Side-chain replacements in a nanobody against a putative GNAT-family acetyltransferase

The site on this putative GNAT-family acetyltransferase from Lactobacillales mixes leucines and aromatic rings with amides and charged groups, spread over strands, helices and loops. A binder has to cover the nonpolar surface while leaving the polar groups a partner or access to water. The binder here is a nanobody, with binding loops CDR1, CDR2 and CDR3 on a supporting framework. All structures and outcomes are computed predictions, not laboratory measurements.

Target sequence: MLEQAFQHSLFTVSAYDGEQLVGLLRAVGDGFSSVFIQDLLVFPSYQRQGIGRELVRQTLETFADVYQIQLVTEQSDKNLAFYRSLGFRELSDLNCTGLIYIGKSY

Starting nanobody: EVQLVESGGGLVQPGGSLTLSCAASGSSFSIIAMAWYRQAPGKKRELVAGIISDGRASFADSVKGRFTISRDNAKNSVYLQMNSLRAEDTAVYYCAVARPFMPHSWHWGQGTLVTVSS

Predicted complex (target, then binder):
């Protein structure tokens, strides 16, 4: 399932140190009106080196003309500061909210 | 809260094999990467192997050709097959998993000890 999801992604960018995968961003959407950043990761030993910021920056550059670029993240001071520094705002600041369908219990 | 259950550590002779397992549960979001780190006494914790949800895997140079990594996405589980073990592989091995949307939000297991000794 997740491997197939990667194959159908709108955009991926990977960061490598030699042959070592160290970071990844994956986005979905139509690429015209909406892009959703589904995955962003940086391996722990490579964090605090600007890799995550660069992955997001390249994504924003690639989709500079897209109407909505959105994501969901864990609510923490670090996450919010990271994405705000890249130009993201919380939906509540725009008088909006996000909803997720939870048809299954977790 | 993500919970990790690690197993498979133990004592093994040089040249032997072990399989480490780690199962993740309780995540509201998909697990997009799973990795094994290890820490020997007096050393920094180092990446051993990682695998992402599309099946791409990578390894530290010191274990290439001896270790393999696989994941079972249905069980949110990752496996590290360690072959041709050496004394220098002795360490506490930590499972780590990444959730989307956070470049620095990895969840860590408590570790399992692997001892390679005669």
């Amino acid at each position: 399932m997740l491997e197939q999801a990667f194959q159908h992604s709108l955009f991926t960018v990977s960061a490598y140190d030699g042959e070592q995968l160290v970071g990844l961003l994956r986005a979905v959407g139509d690429g015209f009106s909406s892009v959703f950043i589904q995955d962003l990761l940086v391996f722990p030993s490579y964090q605090r080196q600007g890799i995550g910021r660069e992955l997001v920056r390249q994504t924003l550059e690639t989709f500079a003309d897209v109407y909505q670029i959105q994501l969901v993240t864990e609510q923490s001071d670090k996450n919010l500061a990271f994405y705000r520094s890249l130009g993201f705002r919380e939906l509540s600041d725009l008088n909006c909210t996000g909803l997720i369908y939870i048809g299954k219990s977790y | 809260e993500v919970q990790l259950v690690e197993s498979g550590g133990g004592l093994v002779q040089p040249g032997g094999s072990l399989t480490l397992s780690c199962a993740a549960s309780g995540s509201s979001f998909s697990i997009i990467a799973m990795a094994w780190y290890r820490q020997a006494p007096g050393k920094k914790r180092e990446l051993v192997a990682g695998i992402i949800s599309d099946g791409r895997a990578s390894f530290a140079d010191s274990v290439k050709g001896r270790f393999t990594i696989s994941r079972d996405n249905a069980k949110n589980s990752v496996y590290l097959q360690m072959n041709s073990l050496r004394a220098e592989d002795t360490a506490v091995y930590y499972c780590a998993v990444a959730r989307p949307f956070m470049p620095h939000s990895w969840h860590w297991g408590q570790g399992t000890l692997v001892t390679v000794s005669s």

Numbering is sequential along each chain and follows no antibody scheme. Each round makes replacements in the parent, the best nanobody so far, and is judged against it.

Round 1 makes R99N in CDR3, which is expected to be neutral, so the parent stays. The arginine forms a salt bridge with target E74, whereas the shorter, uncharged asparagine only grazes target L40. The ion pair seems to add little, perhaps because its attraction is offset by the cost of stripping water from the charges.

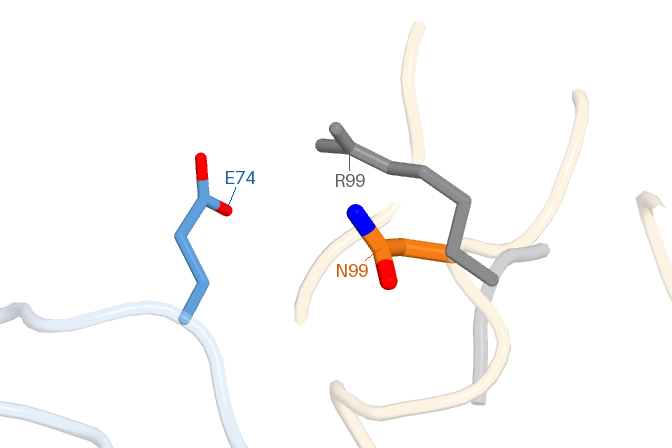
R99N beside target E74, with the old side chain in gray, the new one in orange and the target in blue. Only one of the repeated predictions is pictured each time, with dashes for its possible hydrogen bonds; the text follows the consensus of the predictions, so the two can differ.

Round 2 tests S28I+P103A, a pair that is expected to help and gives the new parent. Position 28 in CDR1 has no lasting contact as either residue. In CDR3, proline lies against target L40 and F82 and makes a backbone hydrogen bond to target Q47, while alanine keeps only L40. Binder F101 also loses its backbone hydrogen bond to target T73, and binder H104 leaves target K78. These losses do not explain the gain, and neither replacement can be credited alone.

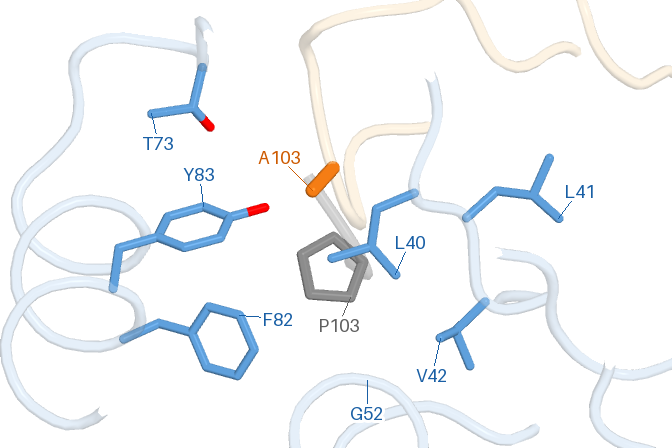
P103A among target residues including L40, V42 and F82.

In round 3, W106M in CDR3 is expected to hurt severely and is dropped. Tryptophan covers target V42, F43 and P44 and donates a hydrogen bond to the V42 backbone. With methionine, the nanobody cannot be placed reliably on the target. A flexible thioether offers neither the broad face of the indole nor its NH, and either loss could matter.

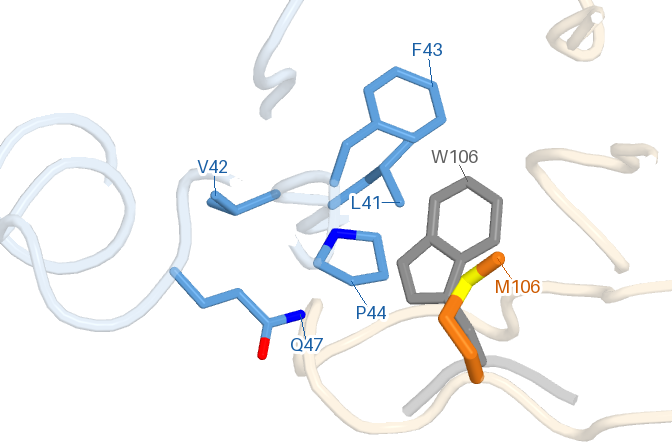
W106M with target L41, V42, F43, P44 and Q47.

Round 4 combines I52T+S53I in CDR2, with no appreciable change expected, and the parent is retained. Threonine keeps the isoleucine's contact with target L21 and adds target F43. At position 53, isoleucine reaches target F6 as well as the L2 that serine meets, and binder R56 settles against target L21. The wider contact brings no evident net benefit.

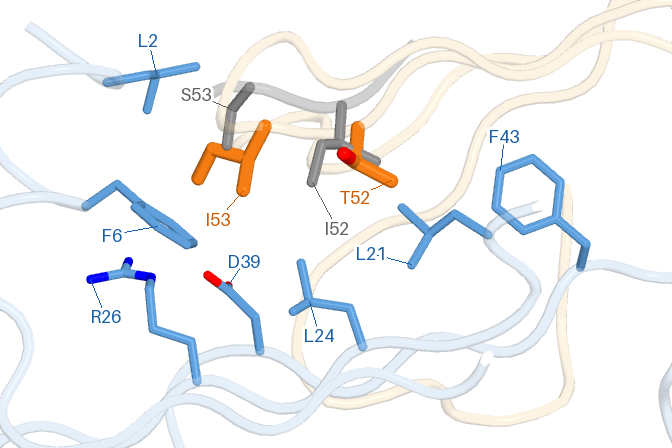
I52T+S53I near target residues including L2, F6, L21 and F43.

Round 5 introduces A33L in CDR1, which is expected to hurt greatly and is rejected. The alanine methyl rests against target L41, and the leucine variant yields no dependable bound arrangement. The likely reason is that the surfaces approach too closely here to admit a larger, branched side chain.

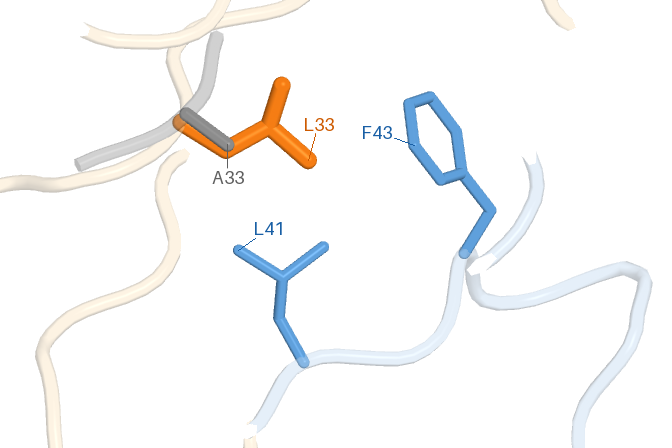
A33L facing target L41 and F43.

The pair in round 6, I52L+R56M in CDR2, is expected to hurt and is not kept. Position 52 touches target L21 as either isomer. Arginine 56 hydrogen bonds to target S14 and Y16, while methionine merely leans on L21. Elsewhere, binder A103 gains target L41 and binder S30 loses target L2. Depriving the target hydroxyls of their partner is a plausible cause, although the altered branching at position 52 may contribute.

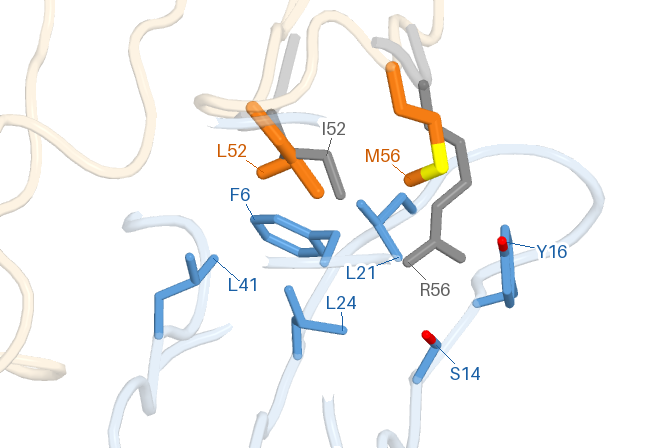
I52L+R56M with target residues including S14, Y16 and L21.

For round 7, F59L+F101M, the expected effect is negligible and the parent stands. Position 59 in CDR2 only brushes target Q20 before and after. In CDR3, methionine meets the same target F36, Q38 and V72 as phenylalanine, with a backbone hydrogen bond to target T73 but no longer to E74. A flexible nonpolar chain appears able to substitute for the ring.

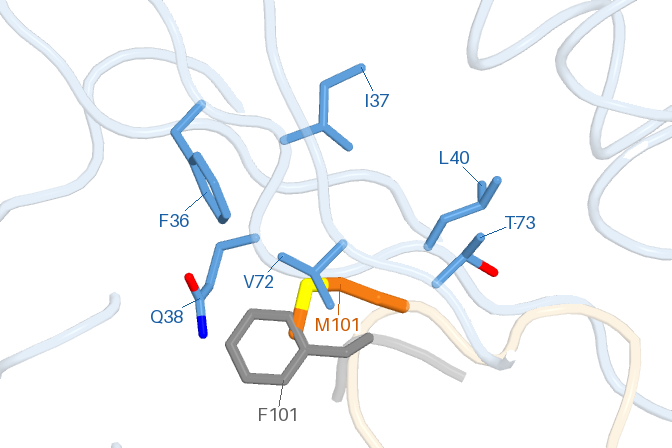
F101M among target residues including F36, Q38, V72 and T73.

Round 8 makes S58T in CDR2, which is expected neither to help nor to hurt and is set aside. Serine contacts target Q20, whereas threonine, with its extra methyl, contacts target F43. Binder L47 loses Q20, while binder F101 regains its backbone bond to target T73 and binder H104 returns to target K78. These small shifts may cancel.

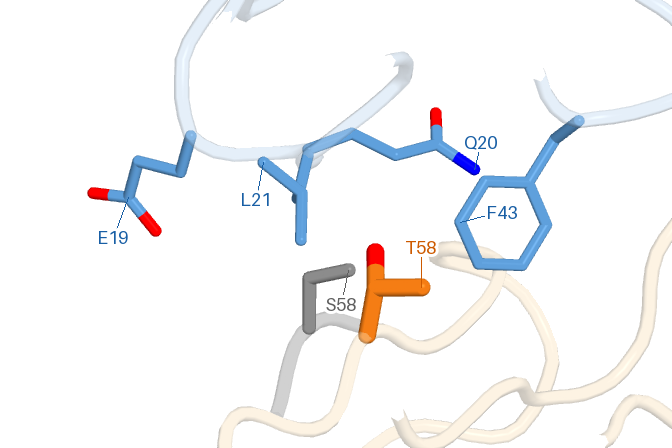
S58T beside target E19, Q20, L21 and F43.

In round 9, H104D in CDR3 is expected to make little difference, leaving the parent in place. Histidine touches target F82 and bonds through its backbone to target Q47. Aspartate instead forms a salt bridge with target K78, while binder Y37 loses part of its hold on target S45 and binder W106 its packing against target V42. The new charge pair may only repay what is lost around it.

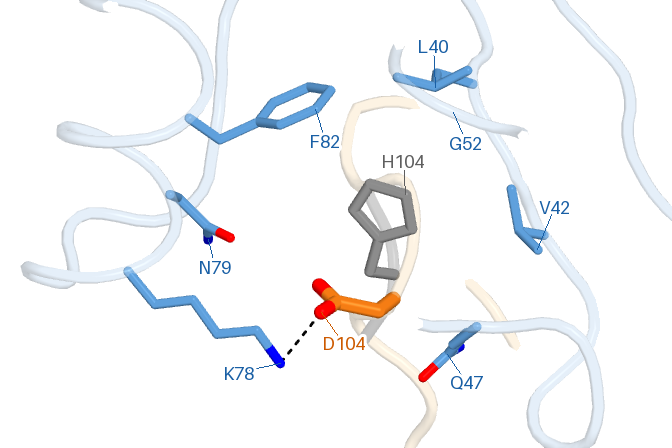
H104D near target residues including Q47, K78 and F82.

Round 10 places S53P in CDR2, with a neutral outcome expected, so serine stays. Proline keeps the contact with target L2 and adds target F6. Hydrogen bonds also appear from binder S58 to the target L21 backbone and from the binder F101 backbone to target T73. The loop seems to tolerate a rigid ring, but as in round 4, reaching F6 brings no clear advantage.

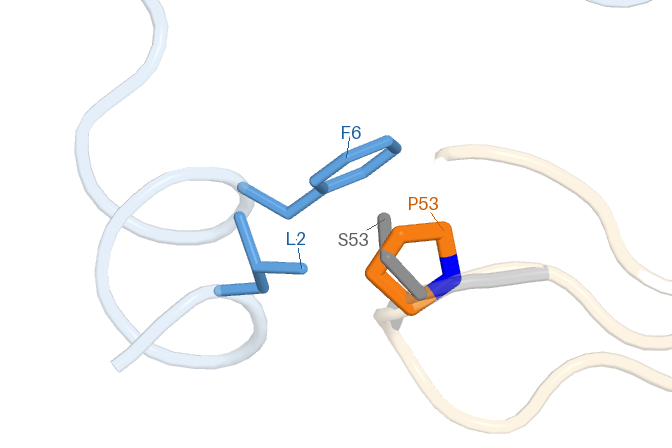
S53P with target L2 and F6.

Round 11, A103L in CDR3, is expected to leave binding about the same and is not adopted. Both side chains lie against target L40. Unlike binder position 33, this alanine site apparently has room for leucine, though the added carbons find no new partner.

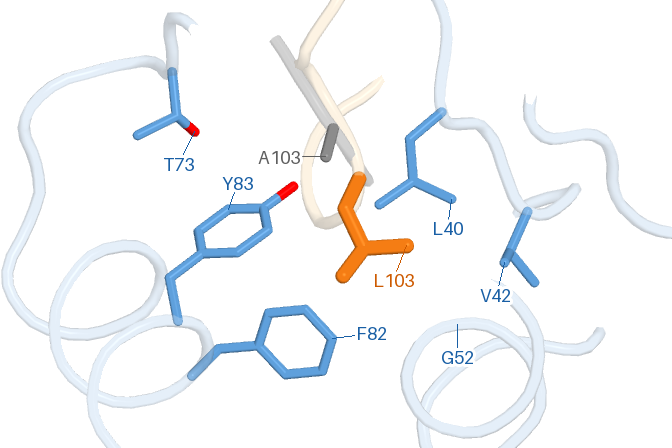
A103L among target residues including L40, F82 and Y83.

Round 12 tests M34Y in CDR1, which is expected to help and is carried forward. Methionine has no persistent target contact, and tyrosine only skims target F43. Hydrogen bonds form between binder S58 and the target L21 backbone and between the binder F101 backbone and target T73. This position usually faces a nanobody's core, so the larger ring may act by adjusting the loops. The same bonds appear without benefit in round 10, however, so the contacts leave the gain largely unexplained.

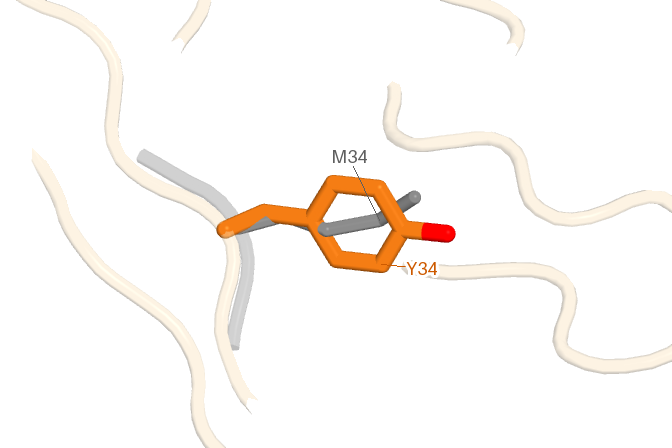
M34Y, with no target residue close enough to be drawn.

No real change is expected from I28M in round 13, and the parent keeps isoleucine. That CDR1 residue has a glancing contact with target I102, while methionine has no stable partner. The position probably lies too near the rim for this exchange of nonpolar chains to matter.

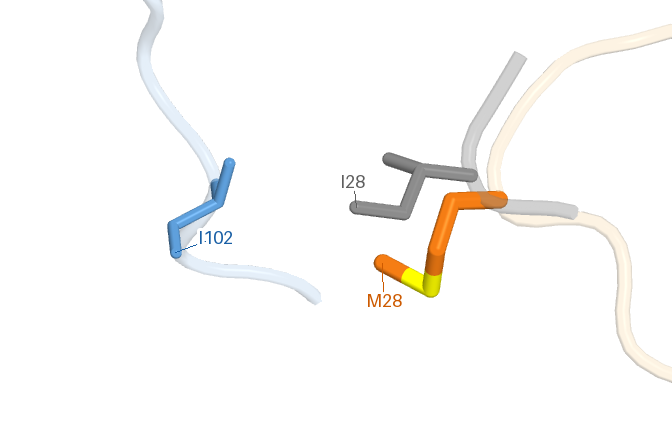
I28M near target I102.

Round 14 makes F59L alone, which is expected to be neutral and is not retained. Either side chain at this CDR2 position scarcely reaches target Q20. Although the parent has since changed, this suggests that round 7 reflects two tolerated replacements rather than opposing effects.

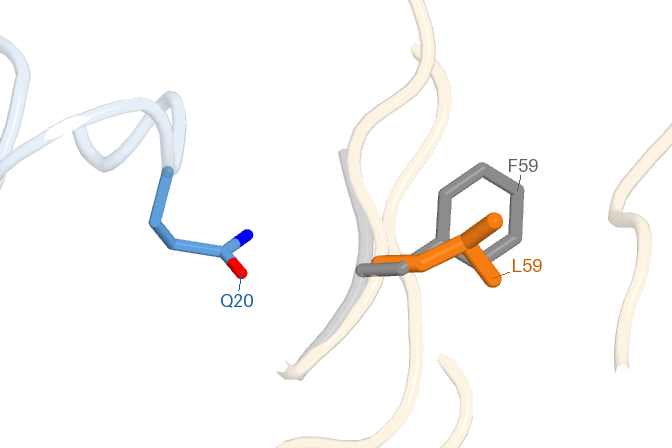
F59L beside target Q20.

In round 15, G50M in CDR2 is expected to hurt, and glycine stays. Glycine makes only marginal contact with target F43, whereas methionine presses against both L21 and F43. Meanwhile binder A33, L47 and S58 lose their packing against target L41, F43 and Q20, respectively. The new side chain probably acts as a wedge, making its own contacts at its neighbors' expense.

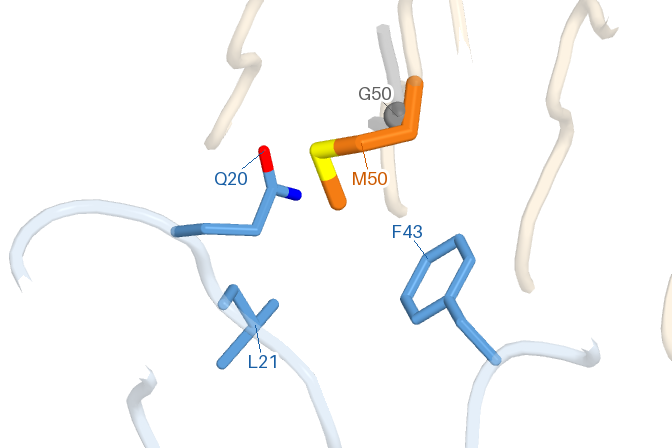
G50M facing target Q20, L21 and F43.

Round 16 introduces P100R in CDR3, which is expected to help and gives the new parent. Proline sits at the fringe of target Q38, D39 and L40. Arginine lies along Q38 and forms a salt bridge with D39, although it also approaches the like charge of target R26. Binder A103 shifts from target L40 to L41, and the binder S105 backbone gains a hydrogen bond to target E74. Binder F101 loses its bond to target T73, and binder H104 leaves target F82. A long cationic chain reaching D39 plausibly outweighs these costs, and removing proline may also let the loop resettle.

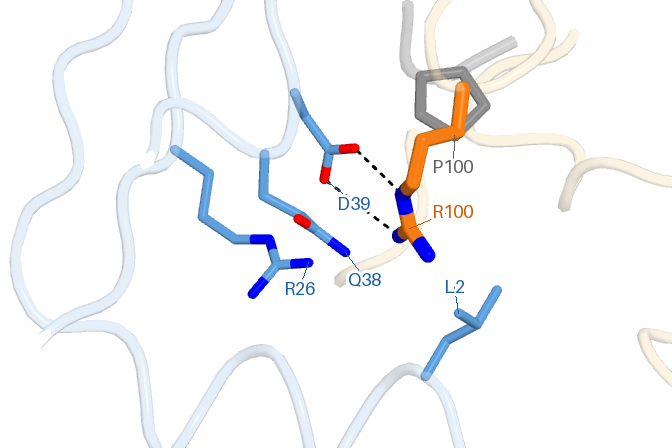
P100R with target L2, R26, Q38 and D39.

The best design overall carries S28I+M34Y+P100R+P103A. It is predicted to bind far better than the start, and its interface is modelled with confidence.

Final nanobody: EVQLVESGGGLVQPGGSLTLSCAASGSIFSIIAYAWYRQAPGKKRELVAGIISDGRASFADSVKGRFTISRDNAKNSVYLQMNSLRAEDTAVYYCAVARRFMAHSWHWGQGTLVTVSS

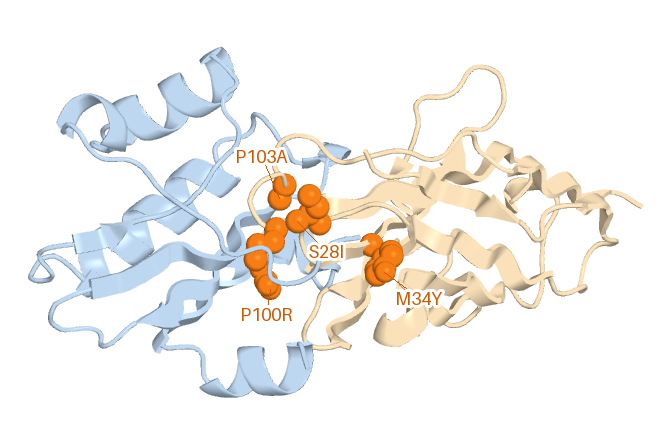
The whole final complex, with the target in pale blue, the binder in pale orange and the side chains that differ from the start as orange spheres.

The predictions favor a binder that fits closely around target L41 through P44. That means tryptophan at binder position 106, offering a broad face and a hydrogen bond, and small residues at 33 and 50. Binder A35 and framework Y37, L47 and W108 cover the same stretch, though they are not varied here. Nearby, the predictions favor arginine at 100 for target D39 and probably arginine at 56 for target S14 and Y16. Tyrosine is preferred to methionine at 34, and I28 and A103 are supported as a pair. Phenylalanine or methionine appears to serve at 101, and alanine or leucine at 103.

The changes to avoid, on these predictions, are bulk at binder positions 33 and 50, loss of the indole at 106 and, less certainly, loss of the hydrogen-bonding group at 56. Extra nonpolar contact from position 53, or a salt bridge from 99 or 104, is expected to add little.